Mutations in a minibinder against a Variovorax DUF3658 domain-containing protein

A helical glycine marked the site on the target, a DUF3658 domain-containing protein from Variovorax. Lacking a side chain, it left room among neighbouring methionines and a leucine, with basic residues to one side and an acidic loop to the other.

Target sequence: MPRRCKVFGRIWPEADVHPGHASWGFRTMTDNDTFDTELSPAEREQVARLPESDLALIDAALLSQVTGQWRKVARVVGMAMLSMPDHTEDVPDAFFARRVALLVESGRLESQGDLRRMRFSEVRWRSA

Starting minibinder, 71 residues: MLIEEIVEIAREVAREYLPPENRERFLRNVERQLREMSEAKLRRLLRFLQNLPGDVWFDVLRDQFGPELFQ

All structures and binding effects here were computed, not measured, and may be mistaken.

In the starting model, binder helix 3 laid Phe48 against target Gly78 and Met81, while its Lys41, Arg43 and Arg44 reached toward the acidic loop. Binder helix 4 offered Asp55 and Asp63 to target Lys72 and Arg75. Each step mutated the parent sequence, meaning the best binder up to that point.

Step 1. The predicted effect of p.Ala40Asn and p.Arg44Leu on binding was detrimental. Arg44 had hydrogen-bonded to the backbone of target Thr88, Glu89 and Val91, whereas leucine only rested against target Met81 and Leu82. Asn40 gained a hydrogen bond to target Glu89, but binder Arg43 lost its salt bridge there. Loosening this polar network probably outweighed the new contacts.

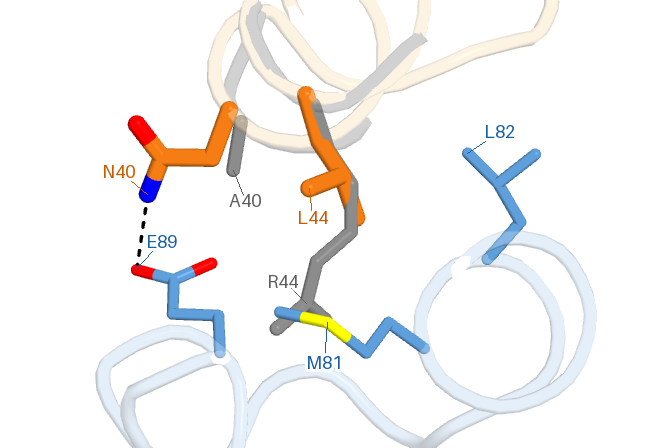
Mutations p.Arg44Leu and p.Ala40Asn, with old side chains in gray, new ones in orange, and target Met81, Leu82 and Glu89 in blue. Each close-up shows one of several predicted models, with close polar atoms joined by dashes; some don't hold up in repeat predictions, and the text doesn't count them.

Step 2. With p.Phe48Asn and p.Arg62Trp applied, predicted binding was greatly reduced. The variant could not be placed reliably on the target. Phe48 had covered target Gly78 and Met81, a nonpolar surface that a small amide would be expected to suit poorly, although the bulky tryptophan at position 62 may have shared the blame.

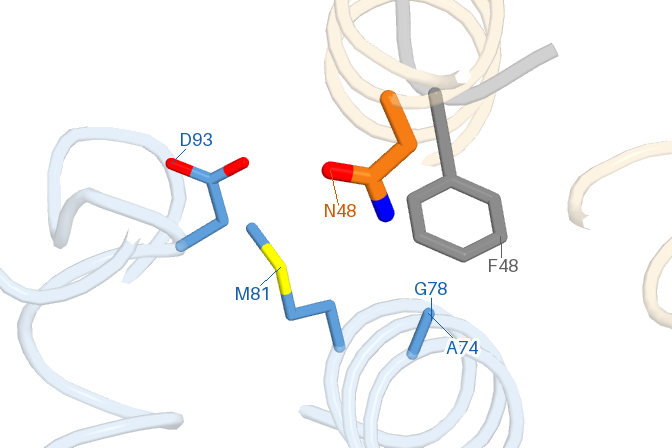
Mutation p.Phe48Asn with target Ala74, Gly78, Met81 and Asp93.

Step 3. The variant carrying p.Glu12Val and p.Arg43His was computed to bind less well. Position 12 had no consistent target contact before or after. Arg43 had formed a salt bridge with target Glu89, and the shorter, mostly uncharged histidine found no lasting partner, a plausible source of the loss.

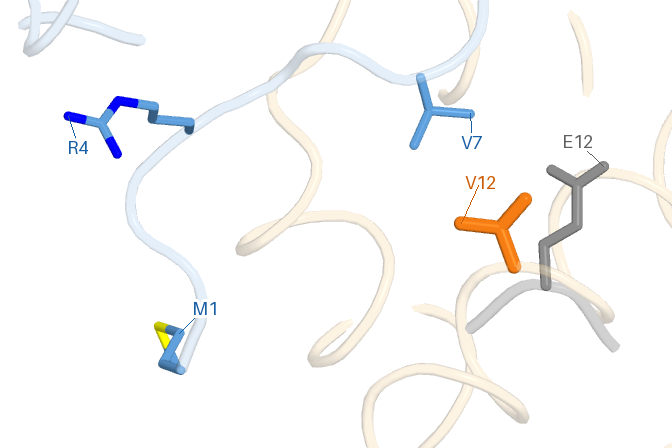
Mutation p.Glu12Val with target Met1, Arg4 and Val7.

Step 4. The p.Arg62Asp substitution reduced predicted affinity. Arg62 had sat near the like charge of target Arg75, but aspartate did not turn that proximity into a salt bridge. The binder shifted, and its Lys41 lost hydrogen bonds to the backbone of target Leu82 and Met84. Relieving an apparent repulsion may thus have cost contacts elsewhere.

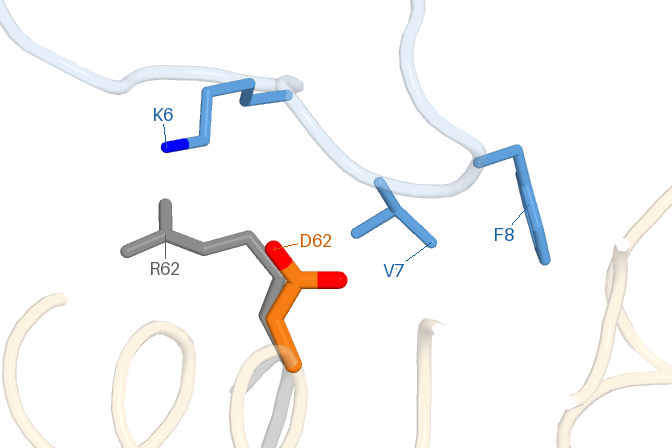
Mutation p.Arg62Asp with target Lys6, Val7 and Phe8.

Step 5. The modelled effect of p.Lys41Arg and p.Arg43Glu on binding was unfavorable. No dependable arrangement of the complex emerged. Glutamate put a negative charge where Arg43 had paired with target Glu89, so repulsion was a likely factor, though arginine at position 41 may also have fitted less well than lysine.

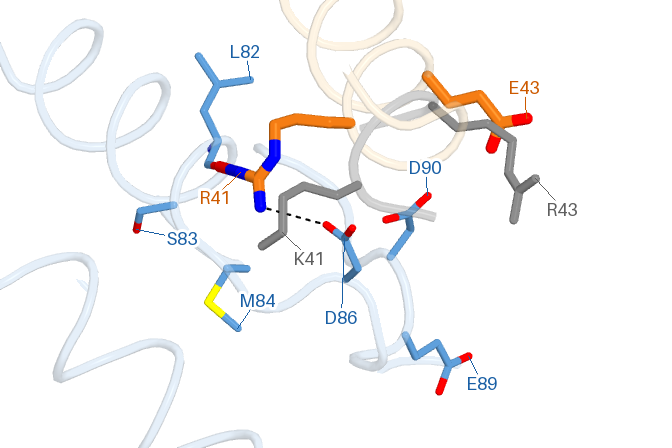
Mutations p.Lys41Arg and p.Arg43Glu with target Leu82, Met84, Asp86 and Glu89.

Step 6. With p.Val13Ile and p.Arg43Gln applied, binding was expected to weaken. Val13 had made no regular contact with the target, and the variant's placement was uncertain. Glutamine can donate hydrogen bonds but lacks the charge to pair with target Glu89, which again suggested a role for the Arg43 salt bridge.

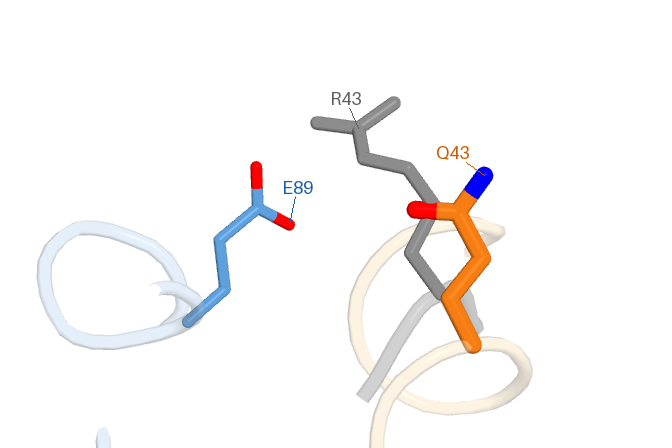
Mutation p.Arg43Gln with target Glu89.

Step 7. For p.Glu12Met with p.Asp59Leu, the computed verdict was beneficial. Position 12 still had no stable target partner. On helix 4, Asp59 had leaned on target Arg75 without forming a salt bridge, while leucine lay against both target Lys72 and Arg75. The long hydrocarbon stems of these basic residues may have suited a nonpolar neighbour, though neither mutation was tested alone. Both entered the parent sequence.

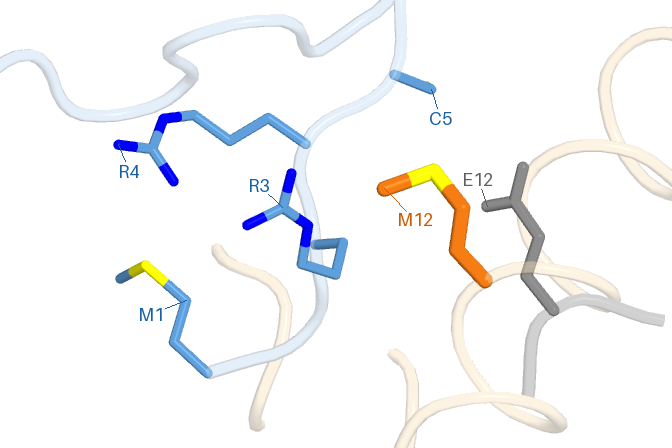
Mutation p.Glu12Met with target Met1, Arg3, Arg4 and Cys5.

Step 8. The p.Met12Asp and p.Gln64Phe substitutions lowered predicted affinity. Position 12 remained unengaged. Phenylalanine kept the contact of Gln64 with target Leu82 and added target Met79, but binder Asp55 lost its salt bridge to target Lys72 and binder Leu59 left target Arg75. The larger ring may have displaced helix 4.

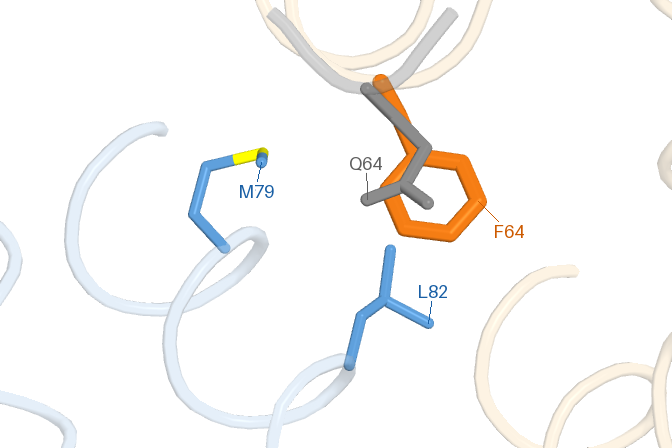
Mutation p.Gln64Phe with target Met79 and Leu82.

Step 9. The predicted effect of p.Leu69Tyr on binding was favorable. This residue lay in a loop near the binder's C-terminus, and neither side chain touched the target consistently. The binder's placement changed, but the contacts did not explain the gain. Tyr69 was carried forward in the parent sequence.

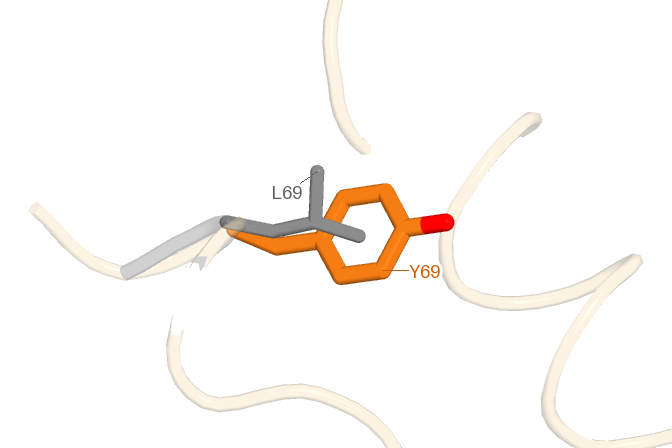
Mutation p.Leu69Tyr, with no target residue near enough to be drawn.

Step 10. With p.Glu16Asn and p.Gln64Met applied, modelled binding was reduced. Asn16 on helix 1 only grazed target Arg3, where glutamate had held no steady contact, and Met64 met target Leu82 as glutamine had. Binder Val56 lost its contact with target Arg119 as the complex shifted, which may have contributed.

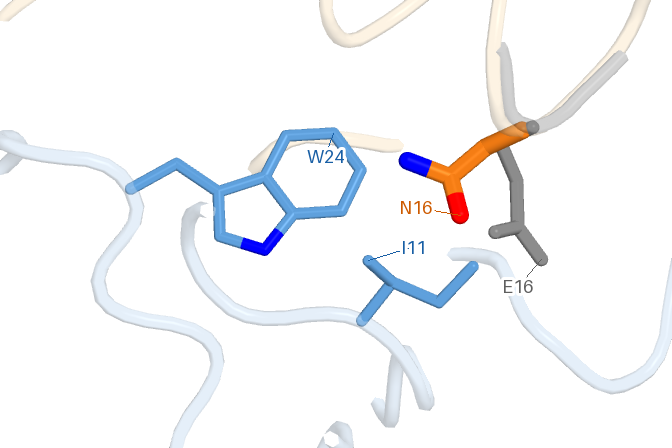
Mutation p.Glu16Asn with target Ile11 and Trp24.

Step 11. The variant with p.Lys41Tyr and p.Arg43Lys was predicted to bind far less well. Its position on the target was unresolved. In the parent sequence, Lys41 had bonded to the backbone of target Leu82, and Arg43 had both lain along and paired with target Glu89. Tyrosine removed one positive charge, while lysine kept the other without arginine's broad hydrogen-bonding group; either could have mattered.

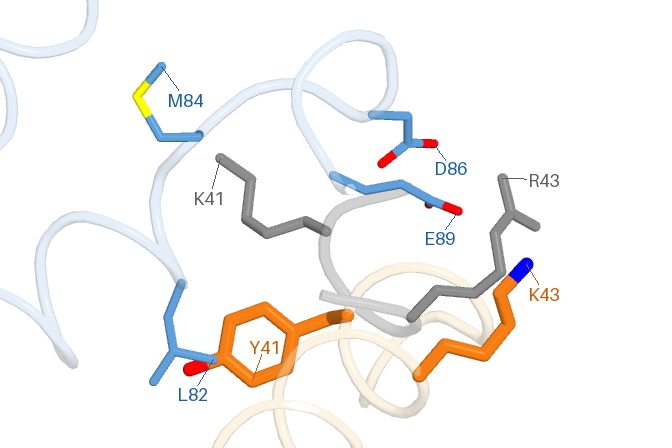
Mutations p.Lys41Tyr and p.Arg43Lys with target Leu82, Met84, Asp86 and Glu89.

Step 12. The p.Glu16Gln and p.Asp63Asn substitutions sharply reduced predicted affinity. Position 16 had no persistent contact in either form. Asp63 had made a salt bridge with target Arg75 and touched target Met79, whereas asparagine only hydrogen-bonded to and rested on that arginine. Since the two side chains are similar in size, the missing charge was the likeliest cause.

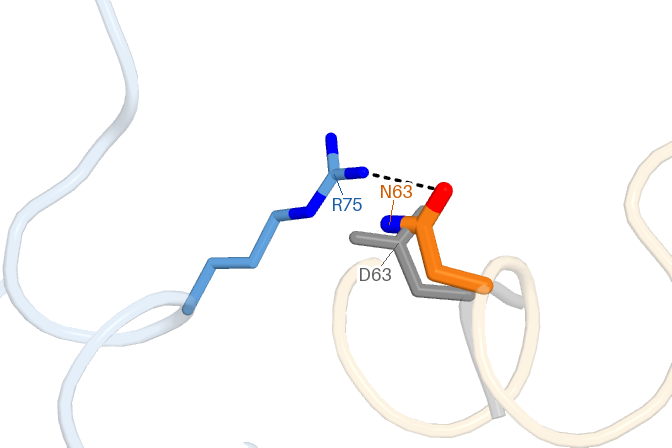
Mutation p.Asp63Asn with target Arg75.

Step 13. The computed effect of p.Glu16Gln and p.Val60Ile on binding was about neutral. Gln16 again found no partner. Val60 had brushed target Ala74, Gly78, Met79 and Leu82, and isoleucine sat more firmly on Gly78 and Met79 without evident benefit, so neither mutation was kept. The tolerance of Gln16 here pointed further to Asn63 as the problem in step 12.

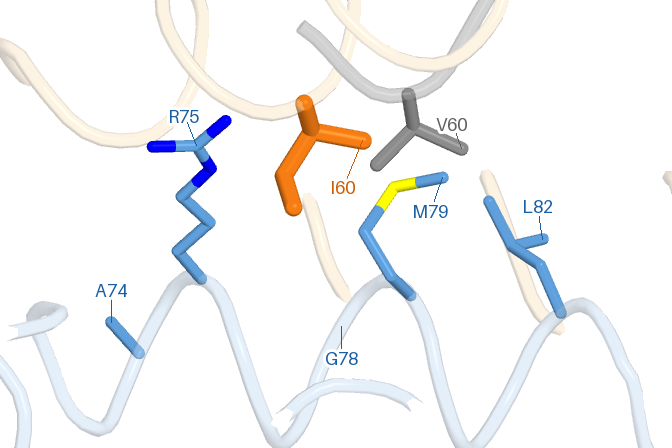
Mutation p.Val60Ile with target Ala74, Gly78, Met79 and Leu82.

Step 14. With p.Lys41Glu and p.Leu59Gln applied, binding was expected to fall steeply. The modelled complex was too uncertain to read. Glutamate could not donate lysine's hydrogen bond to the backbone of target Leu82 and may have been repelled by the acidic loop. Glutamine also made position 59 polar where leucine had lain against target Lys72 and Arg75.

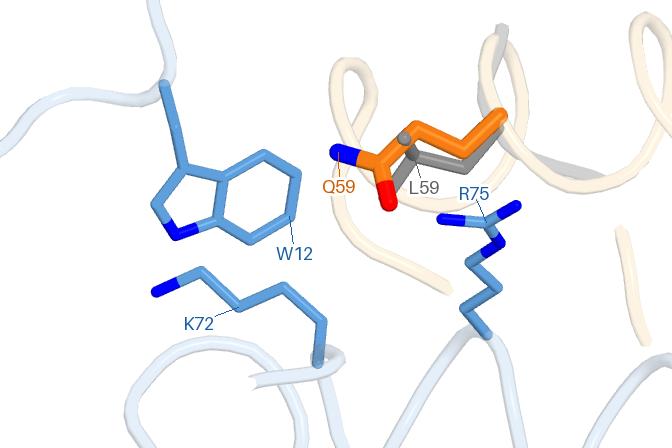
Mutation p.Leu59Gln with target Trp12, Lys72 and Arg75.

Step 15. For p.Leu52Thr with p.Pro53Gly, the predicted verdict was strongly beneficial. Both lay in the loop between binder helices 3 and 4. Threonine skimmed target Met118 as leucine had, and glycine gave up proline's contact with target Arg119, so these contacts did not account for the gain. A more flexible loop may have let both helices settle better. The pair joined the parent sequence.

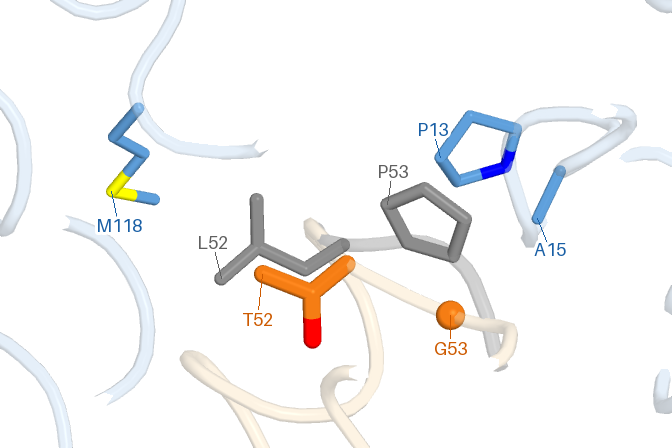
Mutations p.Leu52Thr and p.Pro53Gly with target Pro13, Ala15 and Met118.

Step 16. The p.Lys41Ile and p.Asp55Asn substitutions reduced modelled affinity. Isoleucine lost lysine's hydrogen bond to the backbone of target Leu82 and made only glancing contact with target Leu82 and Asp86. Asn55 scarcely reached target Lys72, with which aspartate had formed a salt bridge. Two polar anchors went together, and their shares could not be separated.

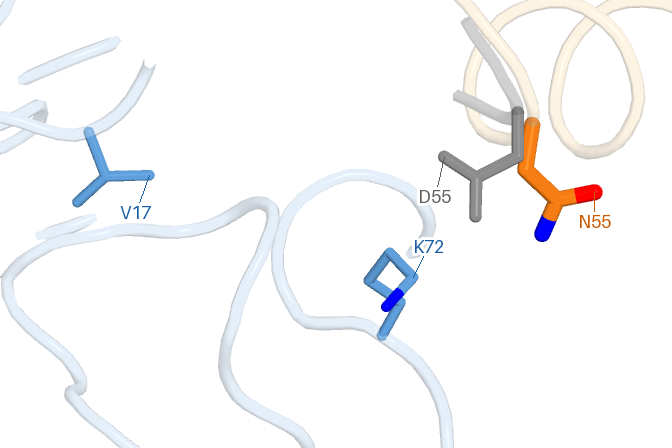
Mutation p.Asp55Asn with target Val17 and Lys72.

Step 17. The predicted effect of p.Ala40Arg and p.Arg43Tyr on binding was detrimental. Ala40 had fitted against target Asp86 and Glu89, but arginine touched only the latter, and Tyr43 gave up the salt bridge there. Binder Arg44 also lost a hydrogen bond to target Thr88, and binder Arg47 its pairing with target Asp93. A charge at position 40 apparently could not stand in for Arg43.

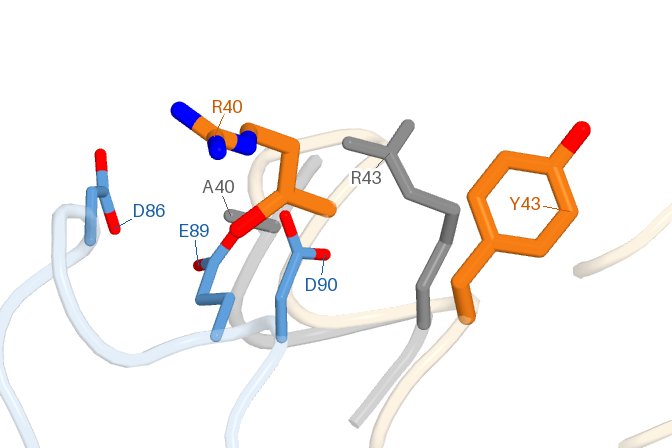
Mutations p.Ala40Arg and p.Arg43Tyr with target Asp86, Glu89 and Asp90.

Step 18. With p.Gln64Ile applied, predicted binding was reduced. Isoleucine retained the contact with target Leu82 and reached target Met79, but binder Val60 lost its hold on that methionine. As with phenylalanine in step 8, extra nonpolar contact at position 64 seemed to come at the expense of other contacts along helix 4.

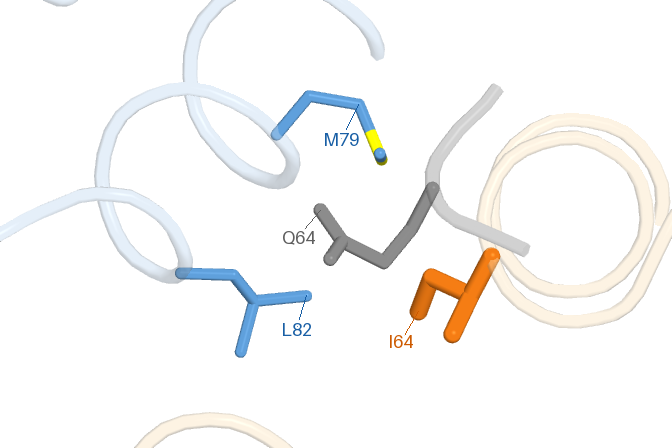
Mutation p.Gln64Ile with target Met79 and Leu82.

Step 19. For p.Leu45Met with p.Gln64Glu, the computed change in binding was inconsequential. Both positions lay against target Leu82 before and after. Methionine preserved leucine's nonpolar character and glutamate preserved glutamine's shape, which probably explained the tolerance. The parent sequence was retained.

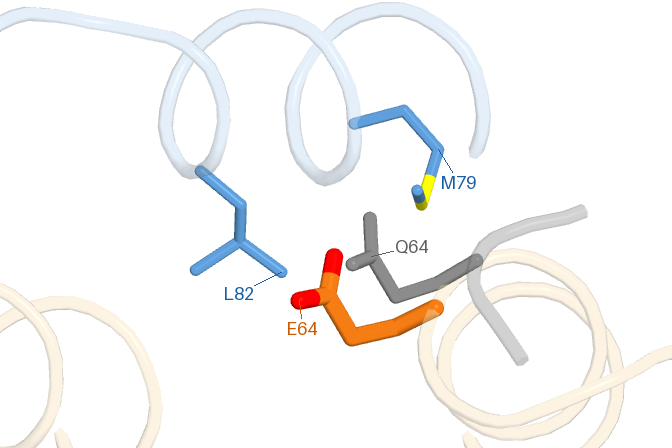
Mutation p.Gln64Glu with target Met79 and Leu82.

The best design was the parent sequence established in step 15, carrying p.Glu12Met, p.Leu52Thr, p.Pro53Gly, p.Asp59Leu and p.Leu69Tyr. It was predicted to bind far better than the starting design, and its interface was modelled with confidence.

Final sequence: MLIEEIVEIARMVAREYLPPENRERFLRNVERQLREMSEAKLRRLLRFLQNTGGDVWFLVLRDQFGPEYFQ

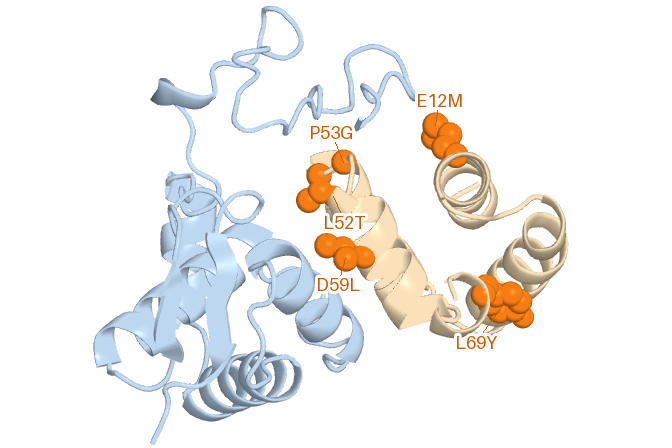
The whole final complex, with the target in pale blue, the binder in pale orange and side chains that differ from the start as orange spheres.

Overall, the predictions favored a nonpolar centre flanked by complementary charges. In the centre, aromatic Phe48 and aliphatic Leu45, Val56 and Val60 of the binder covered the target helix from Ala74 to Leu82. Toward the acidic loop, the preferred binder kept a small Ala40 and long basic side chains: Lys41 for the backbone of target Leu82, Arg43 for target Glu89, Arg44 for target Thr88 and the loop backbone, and Arg47 for target Asp93. On the basic side, it paired Asp55 and Asp63 with target Lys72 and Arg75, with nonpolar Leu59 between them, while its Glu16 met target Arg3. Threonine and glycine in the connecting loop together gave the largest predicted gain, and binder Tyr69 helped without a steady contact.

The predictions disfavored variants that replaced binder Lys41, Arg43, Arg44 or Phe48, or neutralized Asp55 or Asp63, although all that evidence came from paired mutations. They also argued against aspartate at binder position 62 and against hydrophobic side chains at position 64, where glutamine or the similarly shaped glutamate fared best.